# Editing a nanobody against ribosomal protein uS19

The target is the bacterial small ribosomal subunit protein uS19.

Target sequence: MSDTKTNKGFVEERLLGRILEMNRKGEKKLVKTWSRRSYVVEEMVGHTIAIHNGKTHVPVYISKAMVGHRLGEFALTRNFHGHTVPTARTSALR

Starting nanobody, numbered sequentially along its chain: DVQLQASGGGSVQAGGSLRLSCVASQNKFKNIAMGWYRQVPGSQRERVALIFGDIIEEAGSVEGRFTISRDNAKNSIYLQMNNLKPEDSAVYYCRAIRRFIYWGQGTQVTVSS

Here is the predicted structure of the unmutated complex.
Amino acid sequence: MSDTKTNKGFVEERLLGRILEMNRKGEKKLVKTWSRRSYVVEEMVGHTIAIHNGKTHVPVYISKAMVGHRLGEFALTRNFHGHTVPTARTSALR
Amino acid sequence: DVQLQASGGGSVQAGGSLRLSCVASQNKFKNIAMGWYRQVPGSQRERVALIFGDIIEEAGSVEGRFTISRDNAKNSIYLQMNNLKPEDSAVYYCRAIRRFIYWGQGTQVTVSS
């Protein structure tokens, strides 16, 4: 059984438009996005997309093998979180 | 939803030409990124050409032999394929993207030497 939505991946229109414009210009500038749910399409291959993980934009180079996966799969949403872990002096200059 | 119907495939001798057509069933056609992809059995689909508004991309692998165009009144895109080579033999797919990715059924192109 297959619904008409089987194999359909979401792609945010603004993200796609930015990628296509850069392809037309031959540019490979970093593209920031919050659209973790967008699927990787072939047009994105060779770009570096900075994908928001809840705290920061994680830059991810897009390869052909990533096509068909969601962008969010490649930006960790949470490595560890909660309260501060002890680290070397970070508190002095914040 | 967008439904896509691709046609125009067939058999030709090397050096020949074909024109593929893809009709989109609905919608504001101008805001849809559409394109042609091809696939040889056992390989991944390869992008051939894409059109989105004024943006046109054509794959380097087709060496300028293929031209994508659009007719908004007919909700259609076309792929004019000239100087066909046996390596162009594949199933050609129409694809549309507007919030979702839609694929048409393929149309077979066979180029004999």
């Amino acid at each position: 059984m297959s619904d008409t939505k089987t194999n359909k991946g979401f792609v945010e229109e603004r993200l796609l438009g930015r990628i296509l414009e850069m392809n037309r210009k031959g540019e490979k500038k970093l593209v920031k996005t919050w659209s973790r749910r967008s699927y990787v399409v072939e047009e994105m291959v060779g770009h570096t997309i900075a994908i928001h993980n809840g705290k920061t934009h994680v830059p991810v180079y897009i390869s052909k093998a990533m096509v068909g996966h969601r962008l969010g799969e490649f930006a960790l949403t949470r490595n560890f979180h909660g309260h501060t872990v002890p680290t070397a002096r970070t508190s002095a200059l914040r | 939803d967008v439904q896509l119907q691709a046609s125009g495939g067939g058999s030709v001798q090397a050096g020949g030409s074909l024109r593929l057509s893809c009709v989109a069933s609905q919608n504001k056609f101008k805001n849809i990124a559409m394109g042609w992809y091809r696939q040889v059995p056992g390989s991944q689909r390869e992008r051939v050409a894409l059109i989105f508004g004024d943006i046109i991309e054509e794959a380097g692998s087709v060496e300028g032999r293929f031209t994508i165009s659009r007719d908004n009144a007919k909700n259609s895109i076309y792929l004019q394929m000239n100087n066909l080579k046996p390596e162009d033999s594949a199933v050609y797919y129409c694809r549309a993207i507007r919030r979702f990715i839609y694929w048409g059924q393929g149309t077979q192109v066979t180029v004999s030497s």

All structures and outcomes here are computed predictions, and none has been tested by experiment.

## Trial 1: F100L

The starting nanobody is the first template, meaning the best design so far. What happens when its CDR3 phenylalanine F100 becomes leucine?

Result: F100L is predicted to bind more weakly. F100 rests against target K8 and F10, whereas the leucine variant has no reliable modelled placement. A broad aromatic face probably covers this loop better than a smaller, branched side chain.

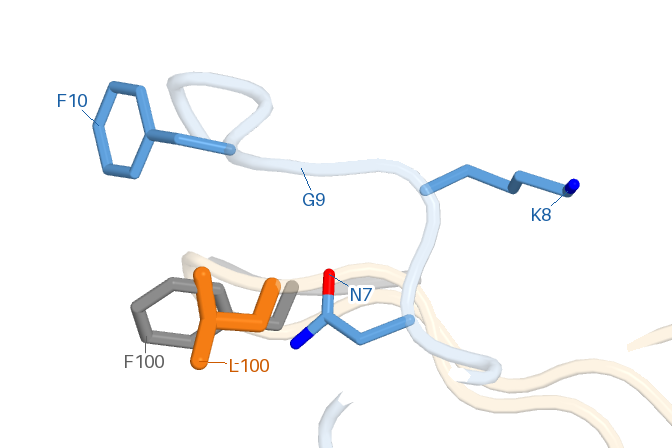
F100L beside target N7, K8, G9 and F10, with the old side chain gray, the new one orange and target residues blue. These views use one predicted model apiece and draw its polar contacts as dashes; some don't hold up in repeat predictions, and the text doesn't count them.

## Trial 2: I55L

Can leucine stand in for its isomer at I55 in CDR2?

Result: The edit is predicted to be highly damaging. I55 lies against the target's helical L20 and R24, and with leucine the binding arrangement becomes uncertain. Since only the branch point moves, shape seems to matter beyond hydrophobicity.

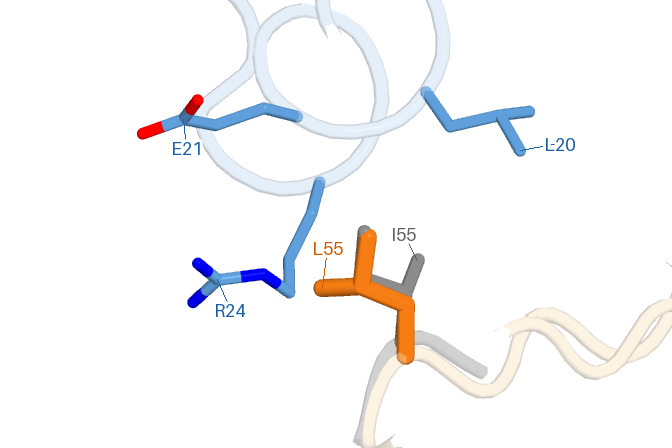
I55L with target L20, E21 and R24.

## Trial 3: Y102E

How does the binder fare with an acidic glutamate replacing Y102 in CDR3?

Result: Y102E underperforms badly in silico. The tyrosine leans on target K8. Glutamate could in principle pair with that lysine, but no convincing complex emerges. An opposite charge nearby does not guarantee a useful salt bridge.

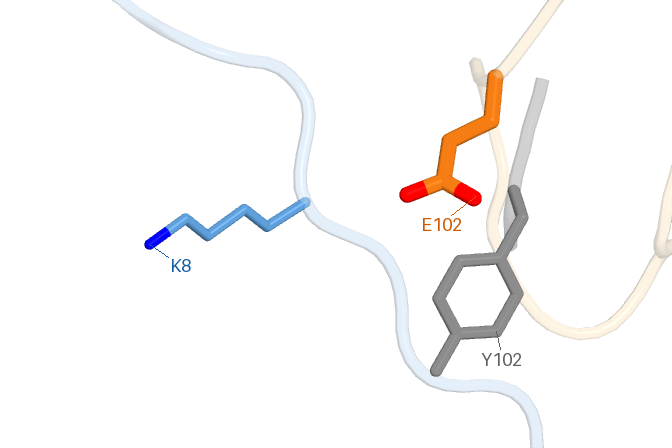
Y102E next to target K8.

## Trial 4: Y102Q

What if the same position takes a neutral glutamine?

Result: This edit is predicted to be tolerated, scarcely differing from the template, which is kept. Q102 touches target K8 as tyrosine does, so the ring appears dispensable. Because glutamine and glutamate are similar in size, the negative charge is the likelier problem in Y102E.

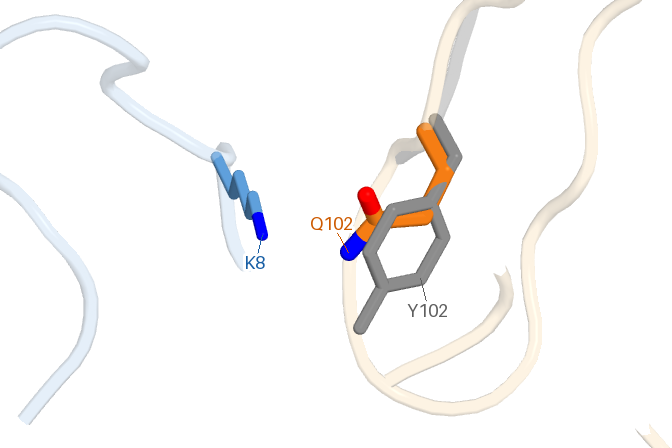
Y102Q next to target K8.

## Trial 5: R98A

What follows from trimming the CDR3 arginine R98 to alanine?

Result: Predicted binding is about the same, and the edit is not adopted. The salt bridge from R98 to target E13 disappears, and alanine makes no lasting contact. Binder Y37 and R99 stop packing against target E42 and E13 respectively, and binder E57 loses its hydrogen bond to target N23, while binder F52 gains contact with target G17. The bridge seems to contribute little overall.

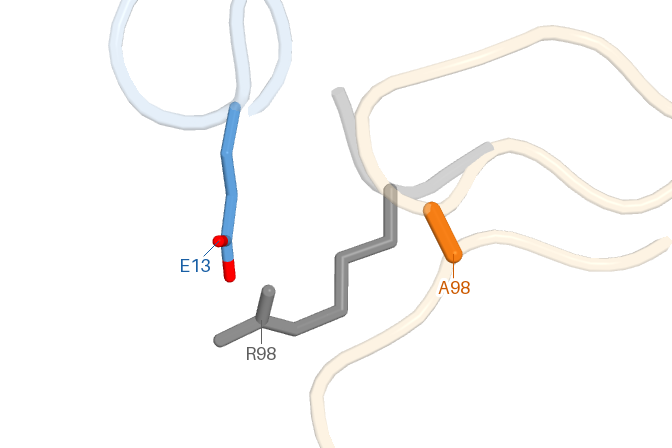
R98A with target E13.

## Trial 6: A33F

What does a phenylalanine do in place of the small A33 in CDR1?

Result: The variant is predicted to bind more weakly. A33 only grazes target L16 and L20. A ring might be expected to suit these leucines, yet the complex can no longer be modelled with confidence, perhaps because there is too little room.

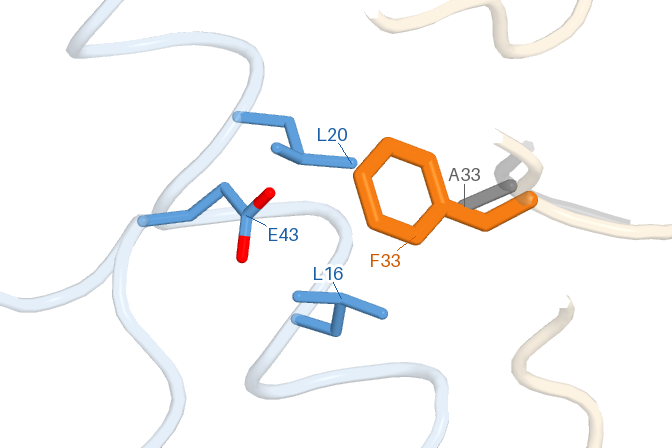
A33F with target L16, L20 and E43.

## Trial 7: R95K

Is lysine interchangeable with arginine at R95 in CDR3?

Result: R95K is predicted to bind far more weakly. R95 forms a salt bridge with target E43, while the lysine variant finds no dependable position on the target. The charge is unchanged, so arginine's longer reach and flat, hydrogen-bonding guanidinium group probably matter.

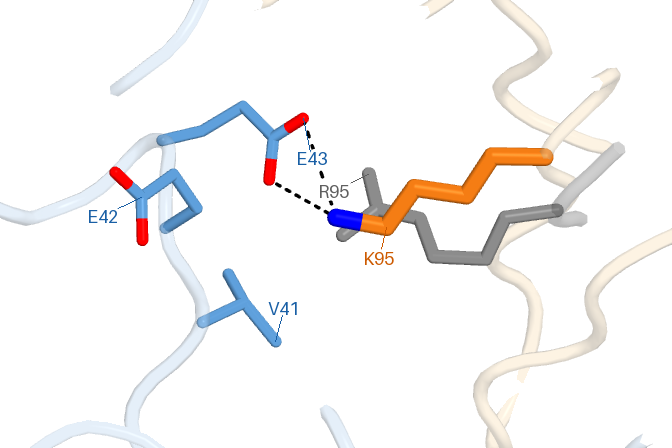
R95K with target V41, E42 and E43.

## Trial 8: L50R

How does the design respond when L50 in CDR2 becomes arginine?

Result: The edit is predicted to be damaging. L50 nestles against target L20 and E43, and arginine leaves the docking uncertain. Although it could attract the glutamate, it may also force a long, charged side chain into a space better suited to compact nonpolar packing.

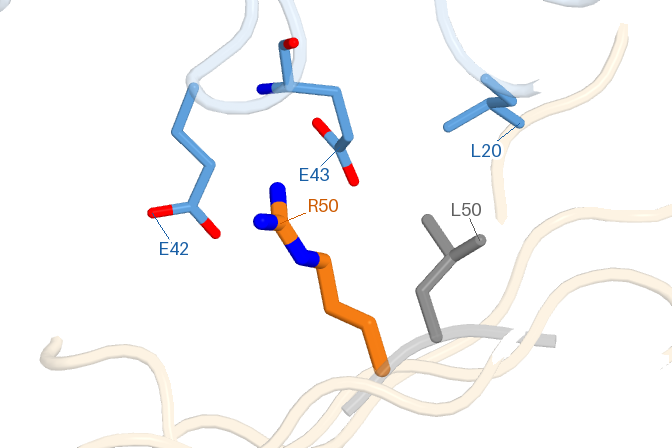
L50R with target L20, E42 and E43.

## Trial 9: E57T

What is the effect of shortening the CDR2 glutamate E57 to threonine?

Result: In silico, E57T falls far short of the template. E57 touches target N23 and hydrogen-bonds to it; with threonine, no trustworthy arrangement is found. Lost reach or charge may be responsible, but that hydrogen bond is an incomplete explanation, since R98A loses it without apparent cost.

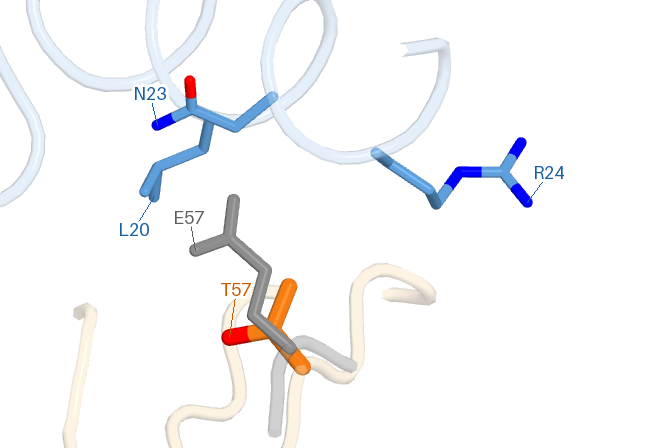
E57T with target L20, N23 and R24.

## Trial 10: I97V

Valine is one carbon smaller than isoleucine. How does that exchange play out at I97 in CDR3?

Result: Predicted binding is much weaker. I97 meets the hydrophobic patch formed by target V11 and L16, and the valine variant cannot be placed reliably. The extra carbon plausibly fills space that this patch needs filled.

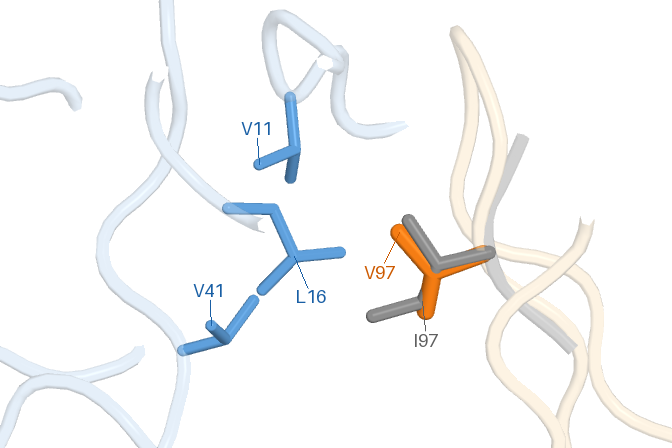
I97V with target V11, L16 and V41.

## Trial 11: I101N

What happens when a polar asparagine replaces I101 in CDR3?

Result: I101N is predicted to be severely damaging. I101 shares a backbone-to-backbone hydrogen bond with target G9 and fits against target G9, V11 and V41. The variant has no well-defined binding mode. Asparagine has the same backbone groups, so the likely cause is an amide in place of a hydrocarbon among the valines.

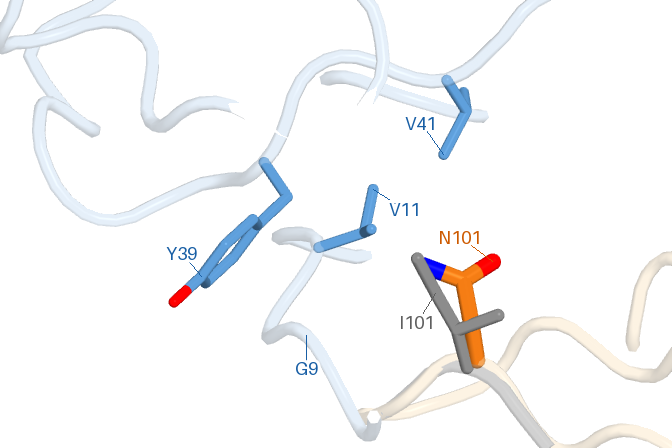
I101N, laid onto the earlier design's pose, with target G9, V11, Y39 and V41.

## Trial 12: E57G

How does the binder do with glycine, and so no side chain, at position 57?

Result: The variant underperforms by a wide margin in silico. Glycine removes the side chain that E57 extends toward target N23, and the model is again unsure of the complex. Both replacements at this position are shorter and uncharged, so they cannot tell us whether length, charge or support for the binder's own structure matters most.

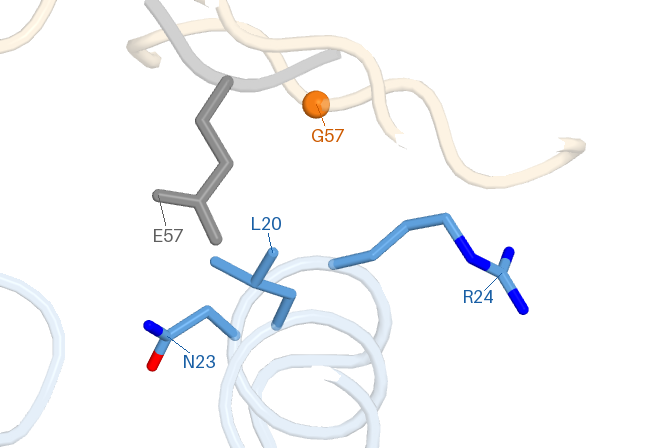
E57G with target L20, N23 and R24.

## Trial 13: R99G

And what does glycine do in place of R99 in CDR3?

Result: R99G is predicted to bind much more tightly and becomes the template. R99 packs against target F10 and E13, and its backbone hydrogen-bonds to that of target V11. Glycine gives up the packing, keeps the V11 bond and adds a backbone hydrogen bond to target E13. Meanwhile, binder R98 loses its salt bridge to target E13, and binder Y37 its packing against target E42. Glycine may let the loop approach more closely or adopt backbone angles that other residues resist.

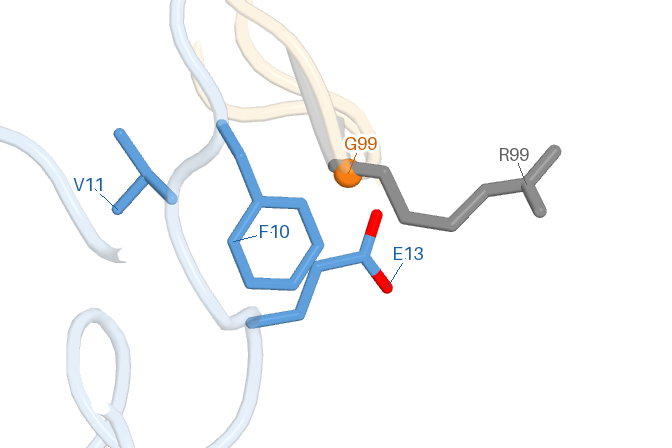
R99G with target F10, V11 and E13.

## Trial 14: F52H

With G99 in place, what comes of changing F52 in CDR2 to histidine?

Result: F52H outperforms the template by a large margin in silico and is carried forward. Both rings lie against target L20, but the binder shifts. Its I97 now reaches target V41, and its framework Y37 packs against target E42 again. Target E43 loses its hydrogen bond with Y37, along with its packing and salt bridge with binder R47. The smaller, more polar ring may allow better seating, though histidine's own contact does not explain the gain.

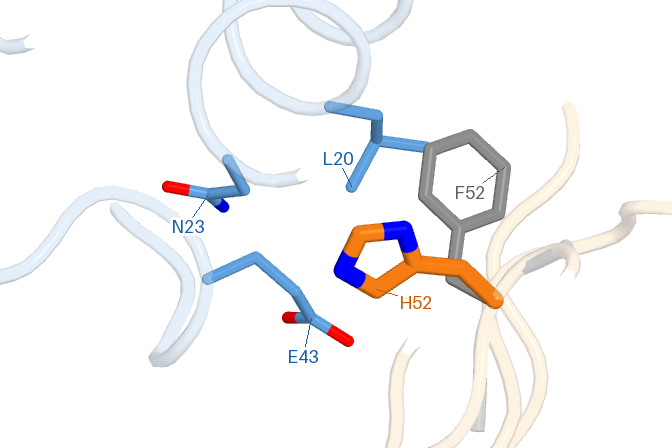
F52H with target L20, N23 and E43, the old binder laid onto the new pose.

## Trial 15: A33T

On the template carrying F52H/R99G, how does threonine fare at position 33?

Result: A33T is predicted to bind more weakly and is set aside. Alanine merely brushes target L16, L20 and E43, whereas threonine presses against L16 and the binder moves. Binder Y37 and R47 recover their interactions with target E43 but stop packing against E42, and binder I97 leaves target V41. This largely reverses the contact changes seen with F52H. Together with A33F, it suggests that extra bulk here disturbs the fit.

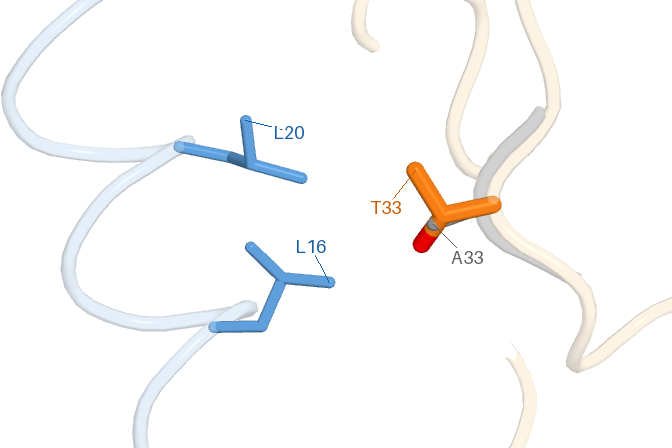
A33T with target L16 and L20, the old binder laid onto the new pose.

## Trial 16: G99A

What difference does a methyl group make when G99 becomes alanine?

Result: The edit is predicted to be very damaging, so glycine stays. G99 hydrogen-bonds backbone to backbone with target V11, while the alanine variant yields no credible placement. As glycine does better than both alanine and arginine, its lack of a side chain or its backbone freedom probably matters more than the removal of charge.

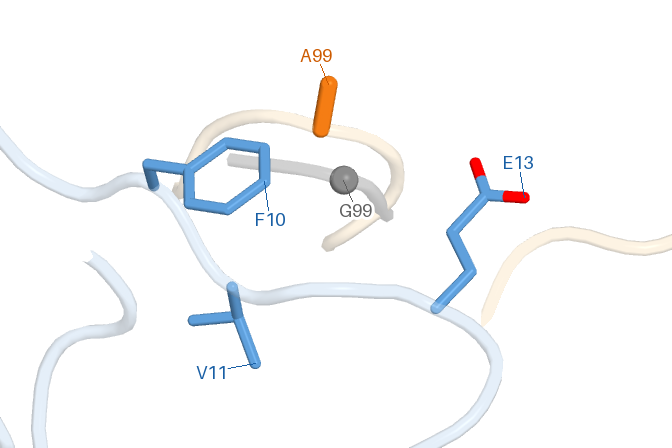
G99A with target F10, V11 and E13.

## The final design: F52H/R99G

The best design overall carries F52H/R99G. It is predicted to bind much more tightly than the starting nanobody, with a confidently modelled interface.

Final sequence: DVQLQASGGGSVQAGGSLRLSCVASQNKFKNIAMGWYRQVPGSQRERVALIHGDIIEEAGSVEGRFTISRDNAKNSIYLQMNNLKPEDSAVYYCRAIRGFIYWGQGTQVTVSS

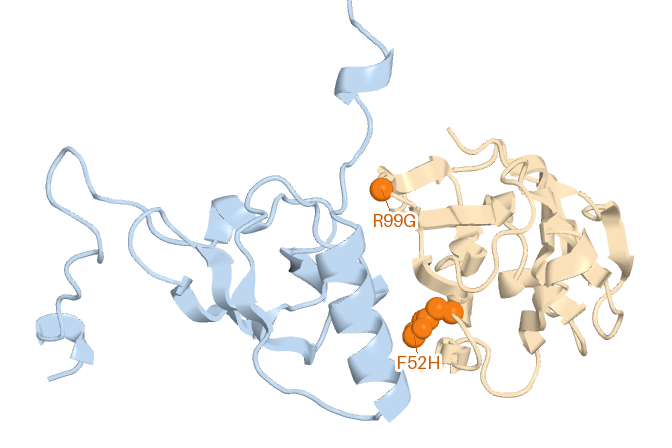
The whole final complex, with the target pale blue, the binder pale orange and the side chains that differ from the start as orange spheres.

## What this target wants from a binder

The predictions favor a CDR3 that runs along the target loop from K8 to V11, with binder G99 and I101 hydrogen-bonding to the backbone of target V11 and G9. They favor glycine at binder position 99, an aromatic ring at 100 against target K8, G9 and F10, and isoleucines at 97 and 101 to cover the hydrophobic surface of target V11, L16 and V41. Binder position 102, beside target K8, accepts tyrosine or glutamine.

On the target's helices, the preferred binder residues are R95 paired with target E43, L50 against target E42 and E43, H52 on target L20 and I55 on target R24, with a small alanine at 33. Binder E57 is worth keeping on the evidence of the starting design, although it has no steady target contact in the final model. Framework D1 forms a salt bridge with target K8, and framework Y37 and R47 meet target E42, but no trial tests them directly.

The predictions argue against added bulk at binder position 33, a side chain at 99, a polar residue at 101, and charges introduced merely to match the target, as in L50R and Y102E. Even conservative swaps such as I55L, R95K and I97V are disfavored. Close fit appears to count for more than accumulating salt bridges, since both retained edits give one up.